Scientist: How does an antibody grip a surface where charged side chains sit beside oily and aromatic ones? Covering a charge costs it its water, while nonpolar groups need a close fit. That is the problem posed by this helix-turn-helix transcriptional regulator from Campylobacterales.

The target is: MELLKKDFSKKLHIKIGENVKNIRKEKGVSQLKLAYAIGYKSVSPISSAEVYYNNIHFNLENLAKIAYVLDVDICEFFKNLELE

The starting antibody Fv is: VH: EVQLVESGGGLVQPGGSLRLSCAASGFNISDYLMNWVRQAPGKGLEWVGEIENEIGGYTTHYAESVKGRFTISRDDSKNSLYLQMNSLKTEDTAVYYCARERIALDSSGRFYLEMDPWGQGTTVTVSS VL: DIVMTQTPLSLSVTPGQPASISCKSSQSKFPYVAKKFLNWVLQKPGQSPQRLIYEASIRDSGVPDRFSGSGSGTDFTLKISRVEAEDVGVYYCMQDGAKHTFGQGTKLEIK

A model of the two together, with the target as the first chain:
Amino acid sequence: MELLKKDFSKKLHIKIGENVKNIRKEKGVSQLKLAYAIGYKSVSPISSAEVYYNNIHFNLENLAKIAYVLDVDICEFFKNLELE
Amino acid sequence: EVQLVESGGGLVQPGGSLRLSCAASGFNISDYLMNWVRQAPGKGLEWVGEIENEIGGYTTHYAESVKGRFTISRDDSKNSLYLQMNSLKTEDTAVYYCARERIALDSSGRFYLEMDPWGQGTTVTVSS
Amino acid sequence: DIVMTQTPLSLSVTPGQPASISCKSSQSKFPYVAKKFLNWVLQKPGQSPQRLIYEASIRDSGVPDRFSGSGSGTDFTLKISRVEAEDVGVYYCMQDGAKHTFGQGTKLEIK
């Protein structure tokens, strides 16, 4: 059963990744700094999730940590979603 | 072994331009974020800006004091970092350092943020 | 904007005596983030800066154990238990979070 278009999950994660990227850049925080702040040893988990590389995406725990570090409401990462 | 060397400093009049270079050896800058930091005579250190690597989309971030006037770029194939300085002011007079930034692992397994190595600096003097 | 305020700005110490430098961060809303990015850096005369302490309290490799860092929240301290002649230079606290921010520096001199 499909309530949304076939690729809605991919589109959802792409948009969330874009929102994280844009807010991070607005705050002046590099991918390296964000990765370090939330406990990663490299930029790869952040950079991959921002663009949905190889199906890598942010989970809720990631988003909560990122929201805390960037000092934004977690809901900002879910704005302007395209659920078709 | 791991080394950064800045060049391109000099004397320039207010309103002028200079382009600084930073050559890396002993490591490949393509894997790292790179920074510019400056120190005015008799003053403390001031961060100028940073540029992310290719995975980060070469995103740049600048201190407010230089935004719109300075541009950081990199050429990973030449293992080099650049700082284009336009509309120079007397308050831009400083020694300019480049520095590598990465997440490193200490001997106890703790991850830490490291800005190392630093170059020896190149002097920019903005004077009429 | 984050402001790092150091005290004192100048310190004259007899060799073998202790020294203490305070650093206050204006970033009070997220104190554990301030600590995670808090470094102490030494610039000796004519040299590039070198890191001494990261994450407020962890000594960098090769740094003598007479150097110690402490603090949390917005208040951080660097202590030198016994100052030596080679310790002269300018000490900076630095926060390398969103933007890299240095304190004004503390010049350490031998009395």

Colleague: All structures and outcomes here are computed, not measured, with each effect judged by comparing predicted interfaces. Numbering is sequential along each chain. Antibody residues are marked heavy or light, and each design is built on and compared with the incumbent, the best so far.

Scientist: What happens with heavy E101V and light H100D together?

Colleague: The design ranks lower. In the incumbent, heavy Glu101 in CDR-H3 forms a salt bridge with target Lys33 and rests against target Leu32, while light His100 in CDR-L3 hydrogen-bonds to the same lysine. The variant has no reliable pose. Losing the lysine's existing partners may be the cost, but neither change can be blamed alone.

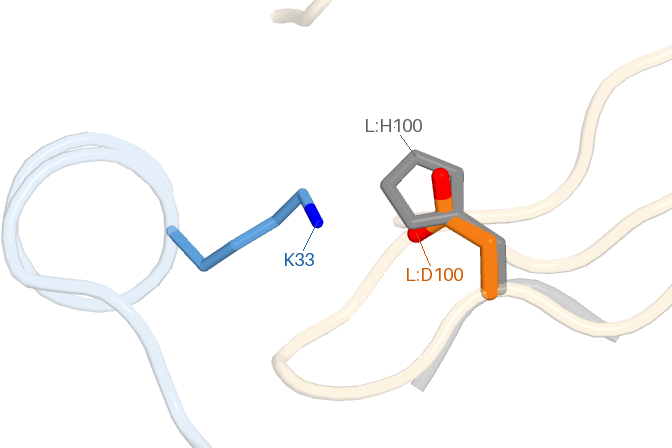
Light H100D is overlaid on the earlier pose near target Lys33, with the old side chain gray, the new one orange and the target blue. Dashes in these pictures mark polar contacts in a single prediction; some don't hold up in repeat predictions, and the text doesn't count them.

Scientist: And heavy F111I?

Colleague: It is predicted to bind worse. Heavy Phe111 in CDR-H3 lies against target Lys41, and with isoleucine the docking becomes uncertain. A side chain that branches next to the backbone may suit this loop poorly.

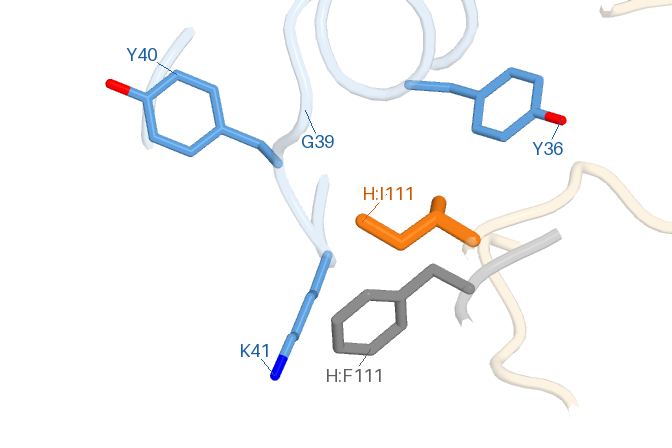
Heavy F111I is shown with target Tyr36, Gly39, Tyr40 and Lys41.

Scientist: What about heavy R102Y, in the same loop?

Colleague: That is a predicted loss. Heavy Arg102 only grazes target Leu32, and the tyrosine variant cannot be placed with confidence. So faint a contact does not explain the result.

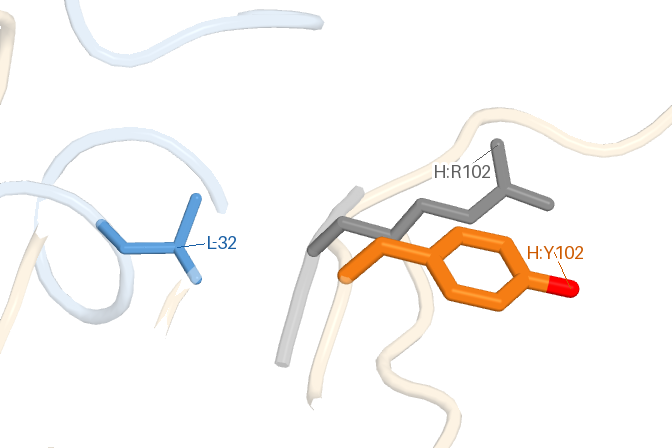
Heavy R102Y is overlaid on the earlier pose beside target Leu32.

Scientist: Suppose heavy N28T comes with light F30N?

Colleague: The pair ranks higher and becomes the incumbent. Heavy position 28 in CDR-H1 makes no lasting contact either way. Light Phe30 in CDR-L1 touches target Tyr68 and Asp71, whereas asparagine stays against Tyr68 and hydrogen-bonds to its backbone. Light Glu55 also gains packing against target Tyr36. An amide may suit that exposed backbone, though the two changes cannot be separated.

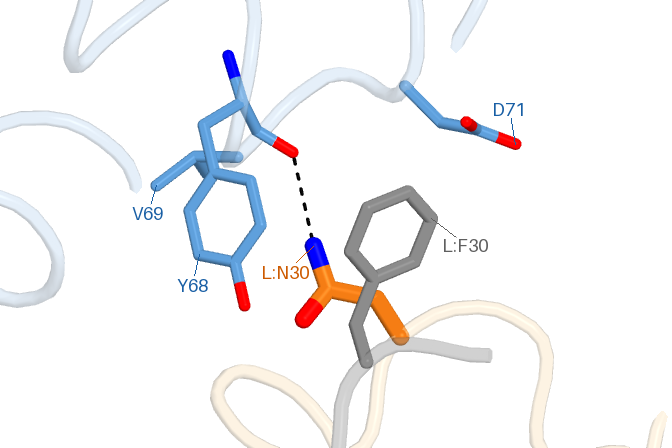
Light F30N is shown with target Tyr68, Val69 and Asp71.

Scientist: How does heavy L113Y fare?

Colleague: The modelled interaction gets much weaker. Heavy Leu113 in CDR-H3 nestles among target Leu32, Lys33 and Tyr36 on a helix. Tyrosine yields no dependable arrangement, perhaps because its long, rigid ring does not fit there.

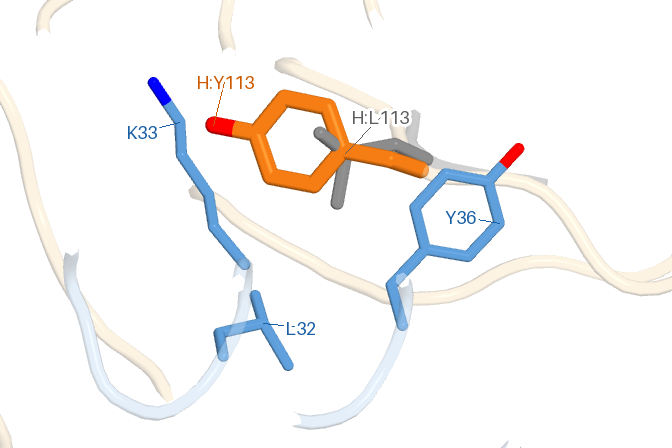
Heavy L113Y is shown with target Leu32, Lys33 and Tyr36.

Scientist: And light Y32Q?

Colleague: It ranks lower. Light Tyr32 in CDR-L1 leans on target Tyr68 and hydrogen-bonds to the backbone of target Ala37. Glutamine still touches Tyr68 but bonds to it instead of Ala37, and heavy Thr59, Glu101 and Ile103 each lose some packing. Tyrosine's reach to Ala37 may help seat the whole antibody.

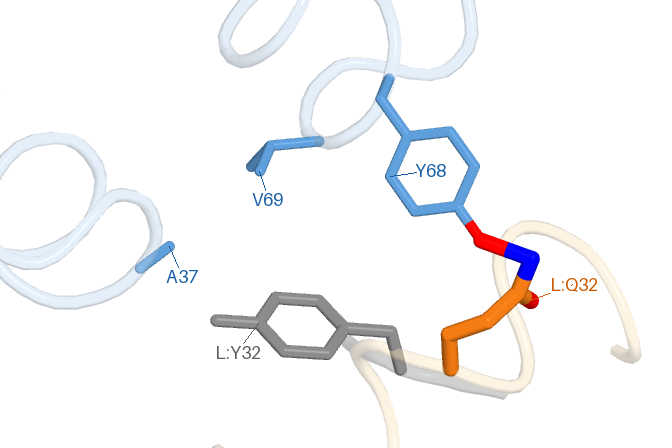
Light Y32Q is shown with target Ala37, Tyr68 and Val69.

Scientist: What does heavy L113I do?

Colleague: It is predicted to bind far worse. Where leucine meets target Leu32, Lys33 and Tyr36, isoleucine keeps only Lys33, and the antibody docks differently. The two are isomers, so this result and the tyrosine one suggest that shape matters here beyond oiliness.

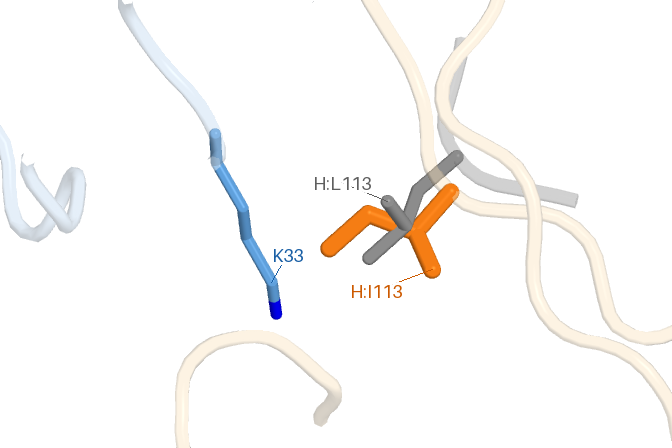
Heavy L113I is shown near target Lys33, with the old binder overlaid on the new pose.

Scientist: What about heavy T59R?

Colleague: A large predicted loss follows. Heavy Thr59 in CDR-H2 sits against target Lys25, and the arginine variant has no trustworthy pose. A long, positive side chain could be crowded or repelled near target Arg24 and Lys25.

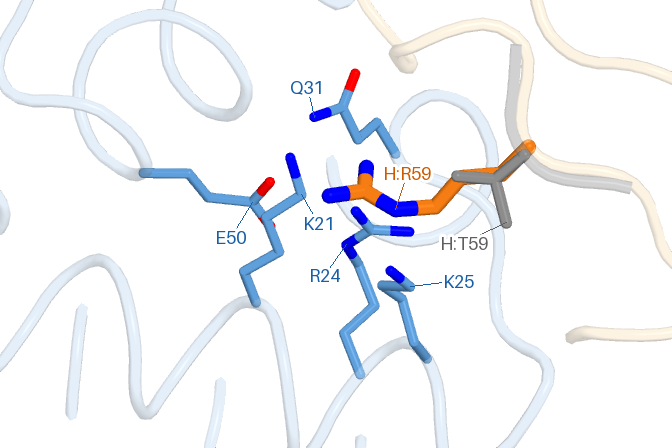
Heavy T59R is overlaid on the earlier pose among target Lys21, Arg24, Lys25, Gln31 and Glu50.

Scientist: And light F37N?

Colleague: That is predicted to destabilize the complex. Light Phe37 in CDR-L1 covers target Lys33, Tyr36 and Ala37, while asparagine holds no steady contact. The pose shifts, and heavy Glu52 trades its salt bridge with target Arg24 and its bond to the Gln31 backbone for other contacts. A small amide probably cannot replace the ring's broad nonpolar face.

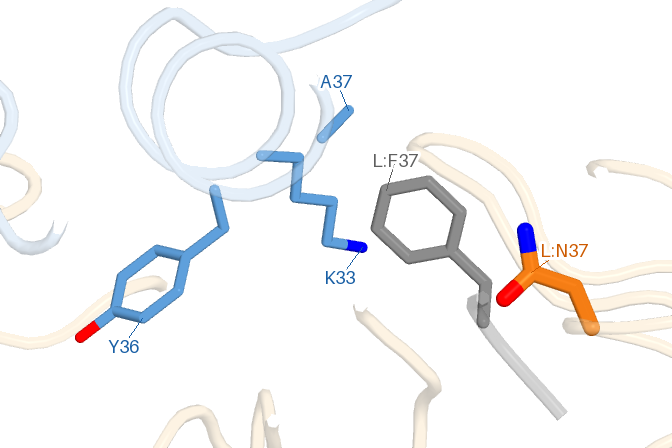
Light F37N is shown with target Lys33, Tyr36 and Ala37.

Scientist: How about heavy E50Q?

Colleague: The design ranks far lower. Heavy Glu50 in CDR-H2 forms a salt bridge with target Lys33, and glutamine leaves the docking unresolved. Since glutamine is nearly the same size but neutral, the missing charge is the likely cause.

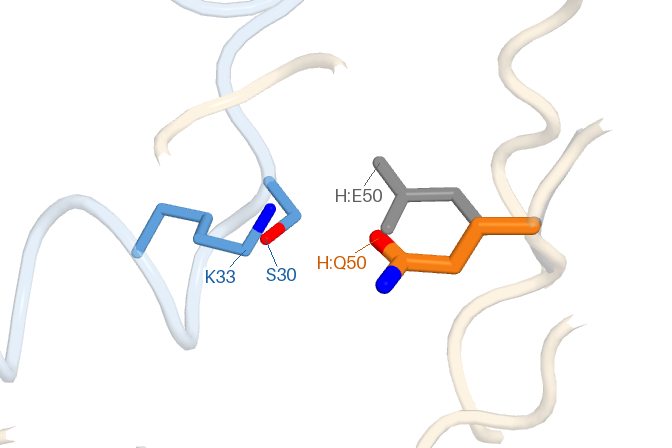
Heavy E50Q is overlaid on the earlier pose beside target Ser30 and Lys33.

Scientist: What comes of heavy R102T?

Colleague: The modelled interaction gets stronger, and the change is carried forward. Threonine, like arginine, only brushes target Leu32. Neighbouring heavy Glu101 gains packing against target Lys33, while light Glu55 loses its packing against target Tyr36. The effect may be indirect, with a small residue setting the loop better than bulky arginine or tyrosine.

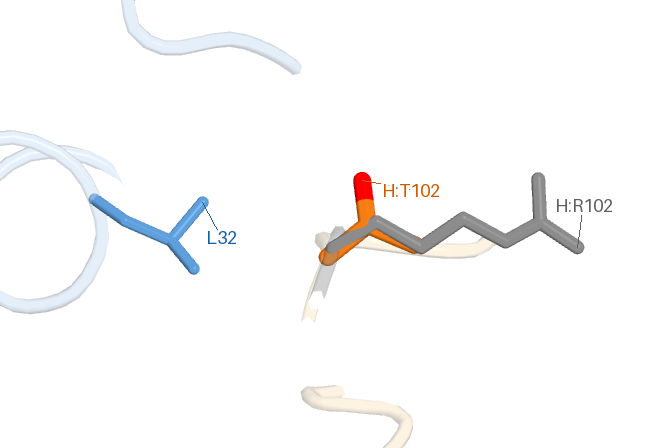
Heavy R102T is shown with target Leu32.

Scientist: And light P31G?

Colleague: It ranks about level, so the incumbent stays. Light Pro31 in CDR-L1 has no persistent contact, and glycine just skims target Lys27 in a different pose. The contacts do not explain why that rearrangement makes so little difference.

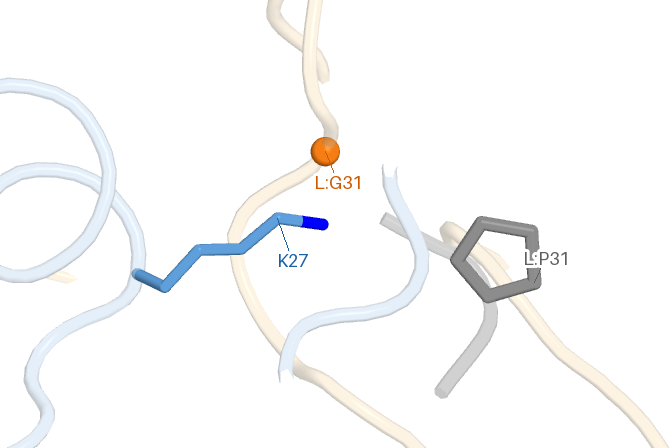
Light P31G is shown near target Lys27, with the old binder overlaid on the new pose.

Scientist: What about light E55M?

Colleague: It is predicted to destabilize the complex greatly. Light Glu55 in CDR-L2 hydrogen-bonds to target Tyr36, and no convincing pose emerges with methionine. A carboxylate is a good acceptor for a tyrosine hydroxyl, and methionine's sulfur is probably a poor substitute.

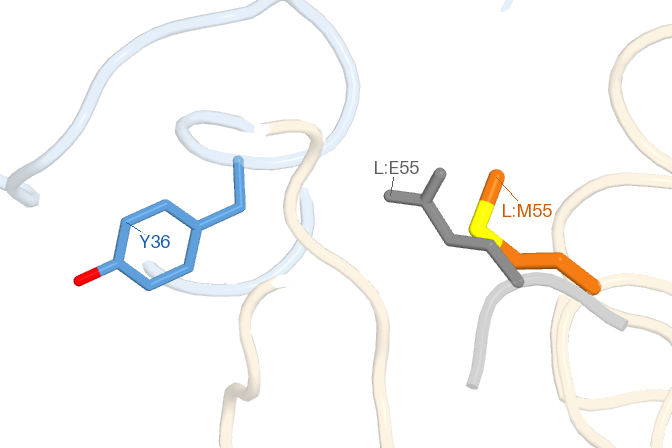
Light E55M is shown with target Tyr36.

Scientist: And next door, light Y54L?

Colleague: The modelled interaction gets weaker. Light Tyr54, a framework residue, has only a glancing contact with target Tyr36, and leucine has no stable one. At target Lys33, heavy Glu50 gains a salt bridge not seen in the current incumbent, while heavy Glu101 loses packing. These mixed shifts leave the cause unclear.

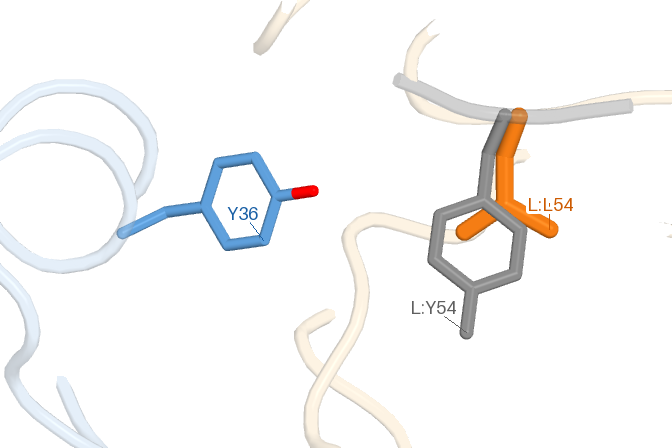
Light Y54L is shown with target Tyr36.

Scientist: How does light G97F fare?

Colleague: It is a predicted gain and joins the incumbent. Light Gly97 in CDR-L3 scarcely reaches target Lys33, whereas phenylalanine lies against target Val29 and Val69. Light Tyr32 also reaches Val69, heavy His61 hydrogen-bonds to the backbone of target Lys25, and the backbones of light Lys99 and target Gly28 form a hydrogen bond. The ring plausibly covers a nonpolar patch and draws the surrounding residues closer.

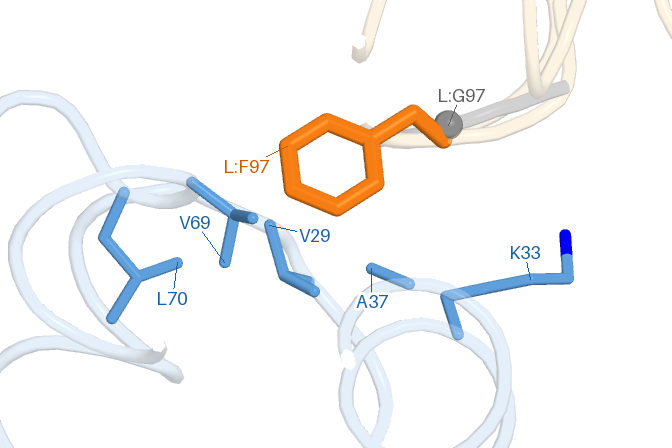
Light G97F is shown with target Val29, Lys33, Ala37, Val69 and Leu70.

Scientist: What does heavy F111P do?

Colleague: Predicted binding is essentially unchanged, and the incumbent stays. Proline keeps phenylalanine's contact with target Lys41 and adds target Tyr36. Heavy Leu105 and Gly109 also engage Lys41, but light Phe97 loses target Val69, so the effects may cancel. An aromatic ring seems dispensable here, and proline may support a loop shape that isoleucine does not.

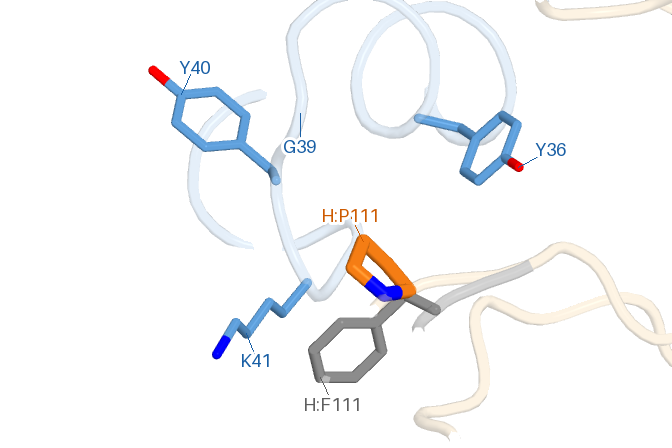
Heavy F111P is shown with target Tyr36, Gly39, Tyr40 and Lys41.

Scientist: Which design ranks highest overall?

Colleague: The one carrying heavy N28T and R102T with light F30N and G97F. It ranks far higher than the start, and its interface is predicted with confidence.

Its sequence is: VH: EVQLVESGGGLVQPGGSLRLSCAASGFTISDYLMNWVRQAPGKGLEWVGEIENEIGGYTTHYAESVKGRFTISRDDSKNSLYLQMNSLKTEDTAVYYCARETIALDSSGRFYLEMDPWGQGTTVTVSS VL: DIVMTQTPLSLSVTPGQPASISCKSSQSKNPYVAKKFLNWVLQKPGQSPQRLIYEASIRDSGVPDRFSGSGSGTDFTLKISRVEAEDVGVYYCMQDFAKHTFGQGTKLEIK

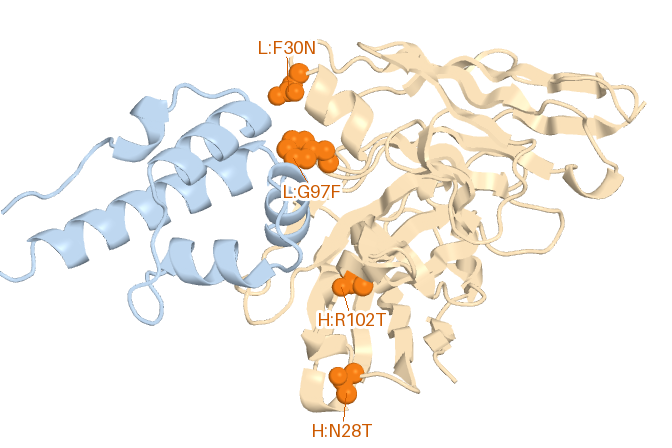
The whole final complex is shown with the target pale blue, the binder pale orange and the side chains that differ from the start as orange spheres.

Scientist: So what does this target want from a binder?

Colleague: The predictions favor a grip centred on target Leu32, Lys33 and Tyr36. For Lys33 that means acidic and hydrogen-bonding partners, heavy Glu101 and light His100. Glutamate is also favored at heavy 50, although its salt bridge is absent from the final model. Tyr36 suits an acceptor at light Glu55, with heavy Leu113 and light Phe37 supplying close nonpolar cover.

Around that centre, they favor phenylalanine at light 97 against target Val29 and Val69, tyrosine at light 32 and 54, and compact threonine at heavy 59 and 102. Heavy 111 accepts phenylalanine or proline, while asparagine at light 30 has support only alongside heavy N28T. They disfavor neutralizing the acids facing Lys33 and Tyr36, putting arginine beside target Lys25, swapping the rings at light 32 or 37 for amides, and altering the shape of heavy Leu113, even to its isomer.